The starting design was a nanobody set against a GNAT family N-acetyltransferase from Clostridia. Structures and effects on binding all came from prediction, with nothing measured at the bench.

Target: MNIRFAEIKDRELLISYDKHISKEEMRNIIQQSRIILVEDHNQFVGWLRYNLFWDHTPFINMLYILEEYRGKGFGRQVVEFWENEMRPQEASV

Starting design, numbered sequentially rather than by an antibody scheme: QVQLVESGGGLVQAGGSLRLSCAASGFTDFIPLMAWYRQAPGKEREWVAAIITVSGRTKYADSVKGRFTISRDNAKNTVYLQMNSLKPEDTAVYYCYVLQYEPYWGQGTQVTVSA

Backbone model:
């Protein structure tokens, strides 16, 4: 299992699941490190997208796990990864 | 069948307390986040508080920090909002929110705080 921030190379894959987001908007979201990918044995499993309320408070906007990978703990693990990444940012001093 | 049922709203005098509950049923997989939003008359719906289910970590809007506490009963899949030191500006319909692959909203419960 591999959990990582999305990179520009992942843009076409992500757009294939959300056909309402332009390539430019997806590029911006990826460049802002707002998407975390989950992969297992080199297979795409799902993603998490978040934003910042009031520029401070990380908030999960989407957690999507492909149906065949649900109920296997992937959702929990990507949220744990996200929380660990957000803790340094929340300690702003 | 997914269902969110809020309760605990009502009329209370300023300085008083209320405890809201939201019973979540019909969810068959991991729930990463539960939250409360509110909508005052003539205003847009605004976020109030959230709890991350993995860690139990809580987050609050600045307007309610120190007065409101969100909590969760894992055994009952129920989220609570303890509201203390209530002010007239807290008057709103309060909505339960659950994110599981897509957002789910409750029907809302009215909270009215009189001066």
């Amino acid at each position: 299992m591999n959990i990582r921030f999305a990179e520009i190379k992942d843009r076409e894959l992500l757009i294939s699941y959300d056909k309402h987001i332009s390539k430019e908007e997806m590029r911006n979201i990826i460049q802002q490190s707002r998407i975390i990918l989950v992969e297992d044995h080199n297979q795409f499993v799902g993603w998490l997208r978040y934003n910042l309320f009031w520029d401070h408070t990380p908030f999960i906007n989407m957690l999507y796990i492909l149906e065949e990978y649900r109920g296997k703990g992937f959702g929990r693990q990507v949220v744990e990864f996200w929380e660990n990444e957000m803790r340094p940012q929340e300690a702003s001093v | 069948q997914v269902q969110l049922v809020e309760s605990g709203g009502g009329l209370v005098q300023a300085g008083g307390s209320l405890r809201l509950s939201c019973a979540a049923s019909g969810f068959t997989d991991f729930i990463p986040l539960m939250a409360w939003y509110r909508q005052a008359p003539g205003k847009e719906r605004e976020w109030v508080a959230a709890i991350i289910t993995v860690s139990g970590r809580t987050k609050y809007a600045d307007s309610v920090k120190g007065r409101f506490t969100i909590s969760r009963d894992n055994a009952k899949n129920t989220v609570y909002l303890q509201m203390n030191s209530l002010k007239p500006e807290d008057t709103a319909v309060y909505y339960c929110y659950v994110l599981q692959y897509e957002p789910y909203w409750g029907q809302g419960t009215q909270v009215t705080v009189s001066a």

The binder lay across the target's strands and a neighbouring helix. CDR1 reached both, with Phe30 against the helix and Leu33 on target Phe59. CDR2 met the helix around target Glu83, while CDR3's Leu99 and Tyr101 rested on target Ile60 and Ile65, respectively. This design was the first template.

## Design 1

Ser55Asp in CDR2 and Tyr97Phe in CDR3 gave a predicted loss. Ser55 had hydrogen-bonded to target Glu83, and Tyr97 had grazed target Phe59, but the variant could not be placed reliably. Aspartate may repel Glu83, though neither edit was tested alone.

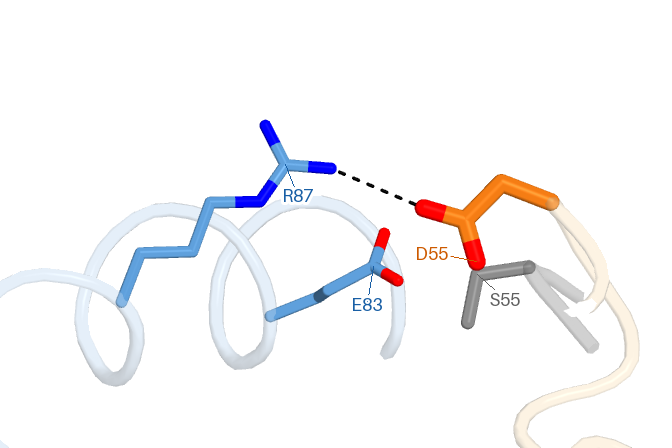
Ser55Asp near target Glu83 and Arg87, with the old side chain gray, the new one orange and target residues blue. These views use one predicted model apiece and draw its polar contacts as dashes; only those that persist from model to model count as bonds in the text.

## Design 2

With Leu33Gln in CDR1 and Glu102Gly in CDR3, computed binding went up. Gln33 kept leucine's contact with target Phe59 and added a hydrogen bond to the Ile60 backbone, as an amide can at an exposed strand edge. Binder Ala35, Tyr37 and Trp47 also closed around Phe59. Neither residue at 102 made steady contact, but the edits' shares were not separated. This became the template.

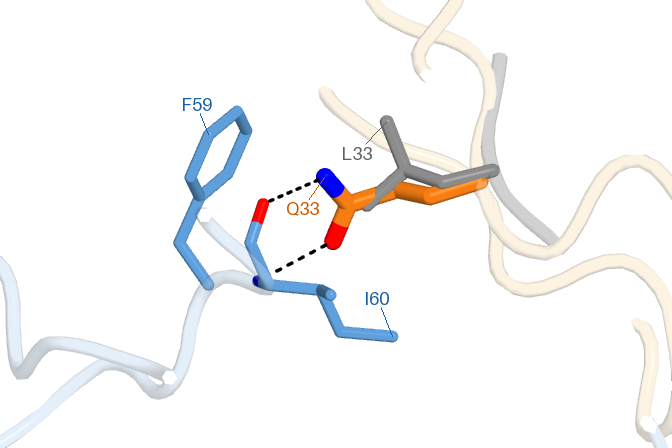
Leu33Gln beside target Phe59 and Ile60.

## Design 3

Lys59Arg in CDR2 was predicted to be beneficial. Lysine had touched target Thr57, bonded to the Pro58 backbone and paired with Glu90. Arginine traded the backbone bond for packing against Pro58 and formed salt bridges with both Glu83 and Glu90, probably helped by its broad charged tip. Binder Arg57 also no longer crowded target Arg87. The edit was carried forward.

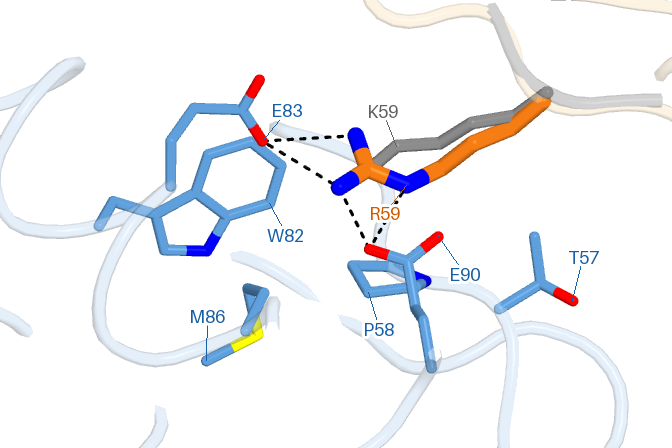
Lys59Arg among target Thr57, Pro58, Glu83 and Glu90.

## Design 4

Gln33Thr in CDR1 brought a large predicted loss, and no dependable pose emerged. Threonine is probably too short to reproduce glutamine's packing against target Phe59 and its bond to the Ile60 backbone.

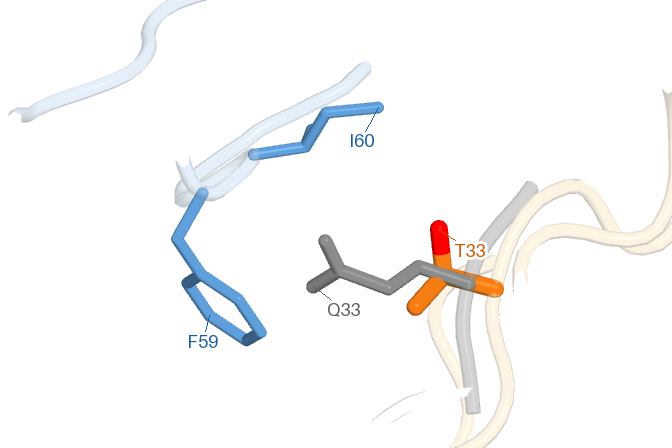
Gln33Thr next to target Phe59 and Ile60.

## Design 5

Together, the CDR3 edits Leu99Gln and Tyr101Trp were predicted to be neutral. Gln99 gave up target Ile60, kept Met62 and bonded to the Leu63 backbone. Trp101 added Leu63 to tyrosine's contacts with Tyr64, Ile65 and Arg70. Gains and losses may have cancelled, and the template stayed.

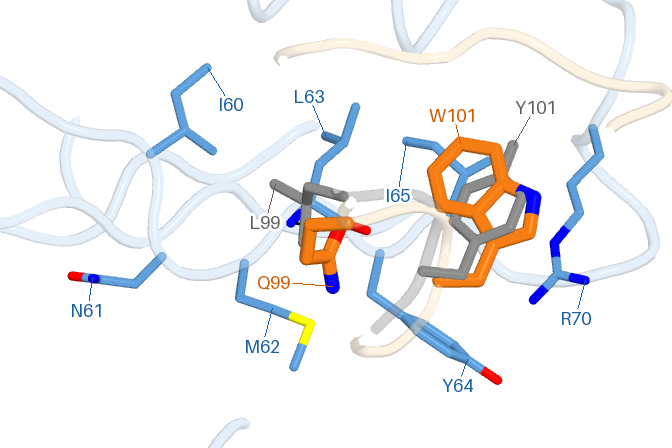
Tyr101Trp and Leu99Gln along target Ile60 to Ile65 and Arg70.

## Design 6

Gln100Asn in CDR3 left predicted affinity about level. Neither amide held a steady contact with the target, so shortening the side chain plausibly mattered little. The edit was not kept.

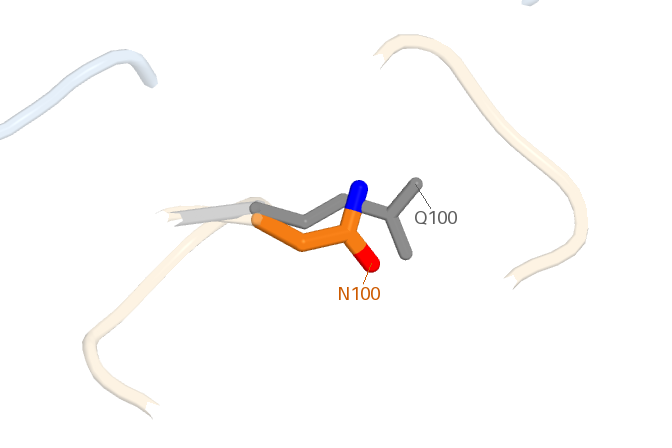
Gln100Asn, with no target residue close enough to draw.

## Design 7

Predicted affinity rose with Pro32Ala in CDR1 plus Tyr97Val and Gln100Asn in CDR3. Ala32 only brushed target Leu63, where proline had sat firmly, Val97 let go of Phe59, and Asn100 just reached Leu63. New contacts also arose at unedited positions: binder Leu99 and Tyr101 settled against Leu63, and Gly102 bonded to it backbone to backbone. Smaller side chains may have let CDR3 approach the strand, though no single edit could be credited. All three entered the template.

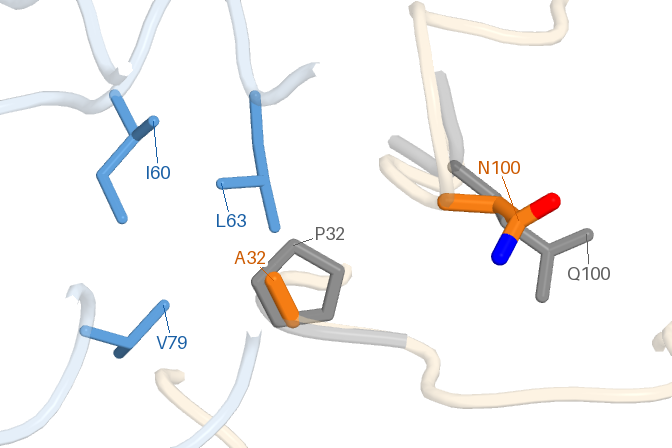
Pro32Ala and Gln100Asn near target Ile60, Leu63 and Val79.

## Design 8

Phe30Leu in CDR1 was predicted to be harmful. Phenylalanine had spanned target Leu63 on the strand and Gly75, Arg76 and Val79 on the helix, whereas leucine kept only Gly75 and Arg76. Binder Leu99 also slid from its usual partners to Phe59. Leucine seemed too small to fill the gap.

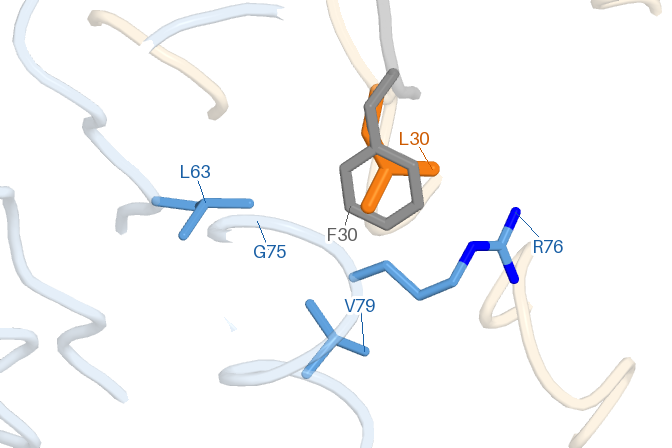
Phe30Leu among target Leu63, Gly75, Arg76 and Val79.

## Design 9

Computed binding went down with Arg59Glu in CDR2. Glutamate still touched target Thr57 but lost Pro58 and the Glu83 salt bridge, likely because it brought negative charge to an acidic patch.

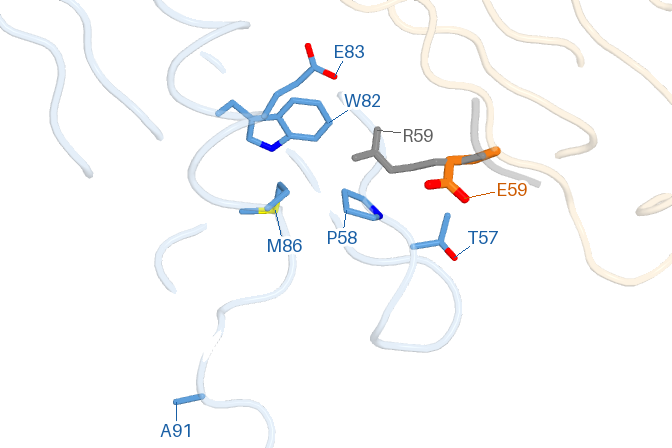
Arg59Glu near target Thr57, Pro58 and Glu83.

## Design 10

Ala32Pro in CDR1 and Arg59Lys in CDR2, both reversions, were predicted to be strongly deleterious. Proline pressed against target Leu63 again, and binder Leu99 lost that contact. Lysine bonded to the Pro58 backbone and paired with Glu90 instead of Glu83, while binder Asp29 lost its bond to Gly71. This agreed with designs 3 and 7, without apportioning the loss.

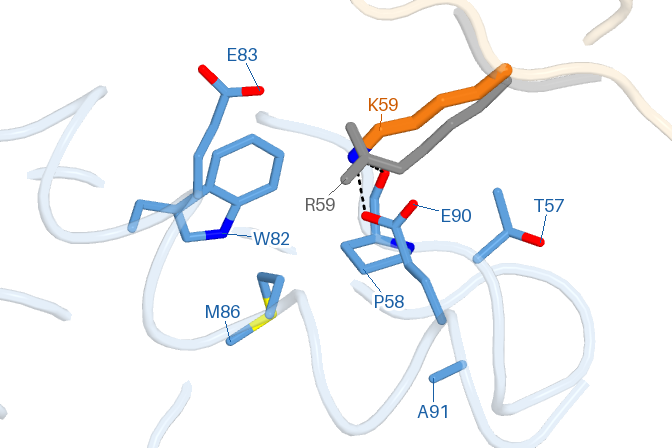
Arg59Lys with target Thr57, Pro58, Glu83 and Glu90.

## Design 11

Predicted affinity fell sharply with Arg59Trp in CDR2 and Leu99Ile and Gly102Arg in CDR3. Trp59 reached target Trp82 but could not form the Glu83 salt bridge. Ile99 only skimmed Ile60 and Asn61, and Arg102 lacked glycine's backbone bond to Leu63. Both loops lost interactions, so the cost may have been shared.

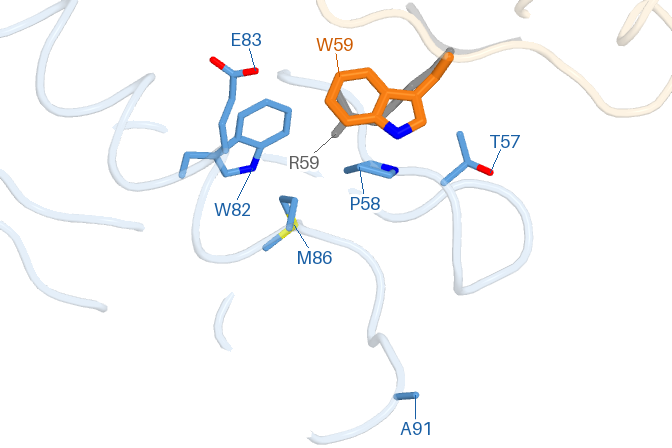
Arg59Trp beside target Thr57, Pro58, Trp82 and Glu83.

## Design 12

Tyr101Phe in CDR3 produced a predicted loss. The ring kept target Tyr64 and Arg70, and the residue's backbone bonded to Leu63, but packing against Leu63 and Ile65 disappeared. Since tryptophan was tolerated in design 5, this site may prefer a larger aromatic with a polar group.

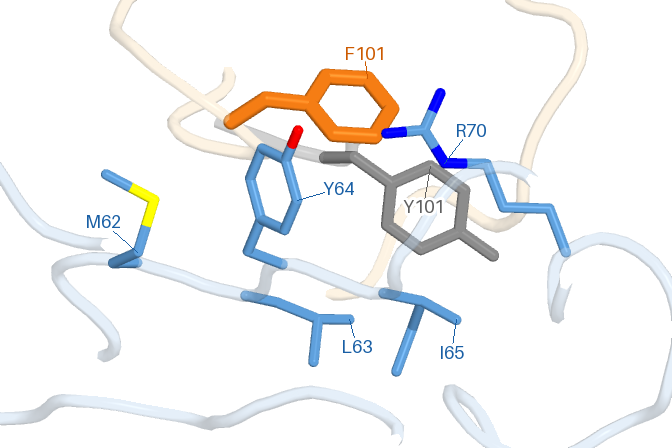
Tyr101Phe against target Leu63, Tyr64, Ile65 and Arg70.

## Design 13

Phe30Tyr in CDR1, with Ala50Lys and Thr58Asn in CDR2, was predicted to be very harmful. Tyr30 kept phenylalanine's partners, Lys50 stayed on target Phe59 and bonded to the Pro58 backbone, and position 58 remained out of contact. Those contacts do not explain the drop. Elsewhere, binder Trp47, Val54 and Arg59 lost some packing, and binder Asp62 neared target Asp55, suggesting a shifted fit.

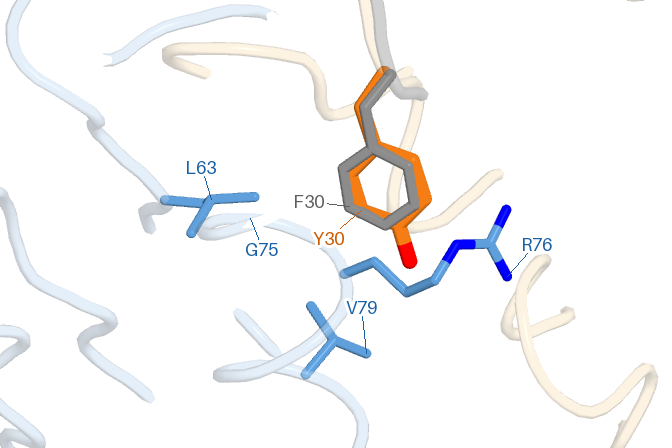
Phe30Tyr amid target Leu63, Gly75, Arg76 and Val79.

## Design 14

A large predicted loss followed Phe30Met, Arg59Lys and Leu99Lys, one edit in each CDR. The model found no convincing pose. The edits removed the ring between helix and strand, replaced the arginine paired with target Glu83, and put charge where leucine had met Ile60, Met62 and Leu63. Any could have contributed.

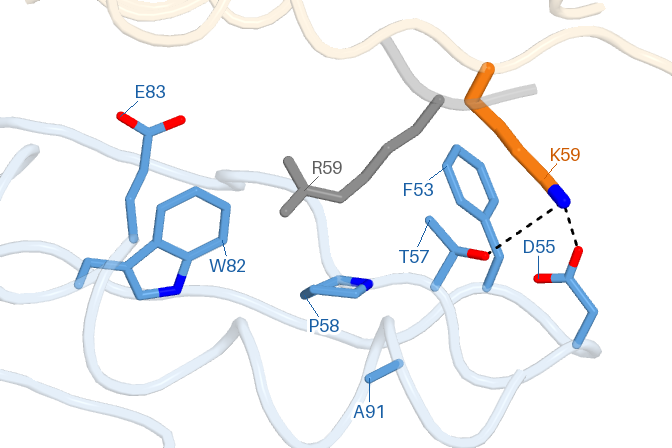
Arg59Lys near target Thr57, Pro58 and Glu83.

## Design 15

Phe30Leu in CDR1 with Tyr101Arg in CDR3 sent computed binding far down, leaving the pose uncertain. Leu30 had already been unfavorable alone. Arg101 may have compounded that by replacing an aromatic ring with positive charge beside target Arg70.

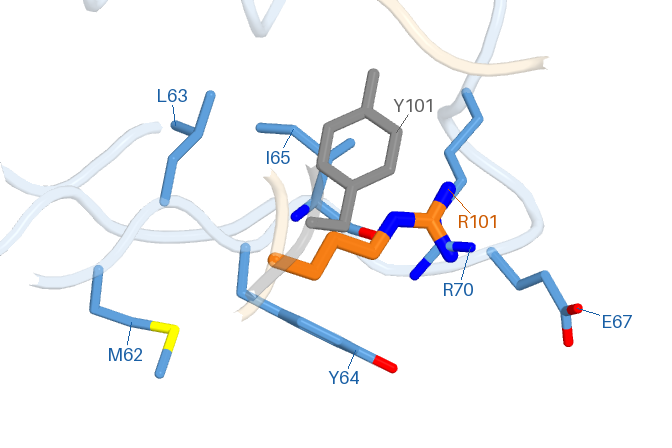
Tyr101Arg, laid onto the earlier design's pose, near target Leu63, Tyr64, Ile65 and Arg70.

## Design 16

Ala35Leu in CDR1 and Arg57Ile in CDR2 were predicted to be highly deleterious, and no trustworthy placement resulted. Ala35 had sat against target Phe59, where leucine may not fit. Arg57 had only lightly touched Glu83, Arg87 and Glu90, though its charge could still have mattered.

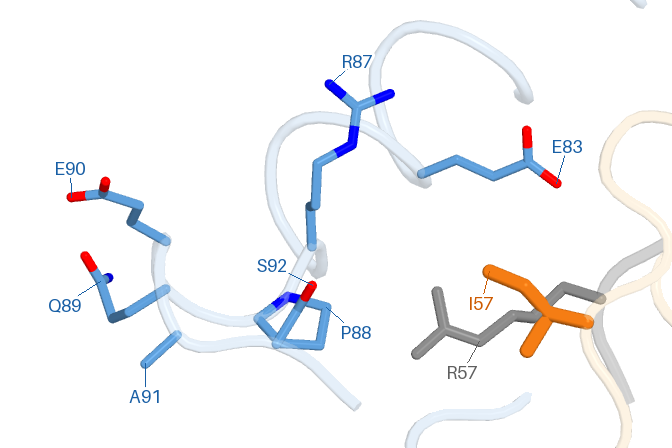
Arg57Ile near target Glu83, Arg87 and Glu90.

## The final design

Design 7 was the best overall, with a confidently modelled interface and a large predicted gain over the start. It carried Pro32Ala, Leu33Gln, Lys59Arg, Tyr97Val, Gln100Asn and Glu102Gly.

Final sequence: QVQLVESGGGLVQAGGSLRLSCAASGFTDFIAQMAWYRQAPGKEREWVAAIITVSGRTRYADSVKGRFTISRDNAKNTVYLQMNSLKPEDTAVYYCVVLNYGPYWGQGTQVTVSA

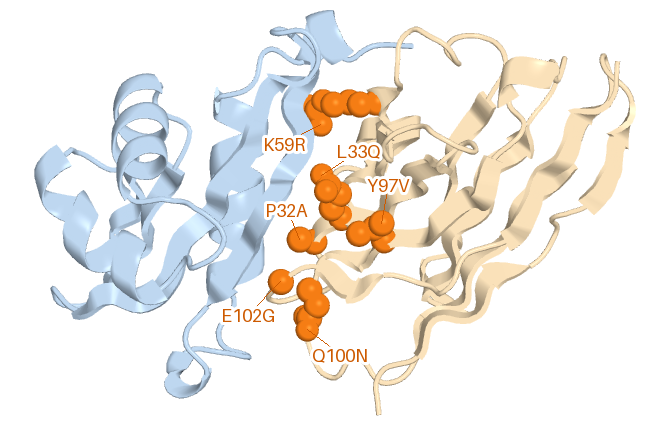
The final complex, with the target pale blue, the binder pale orange and side chains changed from the start as orange spheres.

The predictions favored a binder that combines hydrophobic packing with hydrogen bonds to the target's strand backbone. Single edits supported glutamine at binder position 33, reaching target Ile60; phenylalanine at 30, between target Leu63 and Val79; arginine at 59, facing target Glu83; and tyrosine at 101, against target Ile65 and Arg70.

Combined edits suggested, less firmly, small residues at binder positions 32, 35, 50, 97 and 102, leaving room around target Phe59 and Leu63, along with serine at 55 and leucine at 99. The predictions argued against shortening binder residues 30 or 33, placing acids near target Glu83, and adding positive charge along the hydrophobic stretch from target Ile60 to Ile65.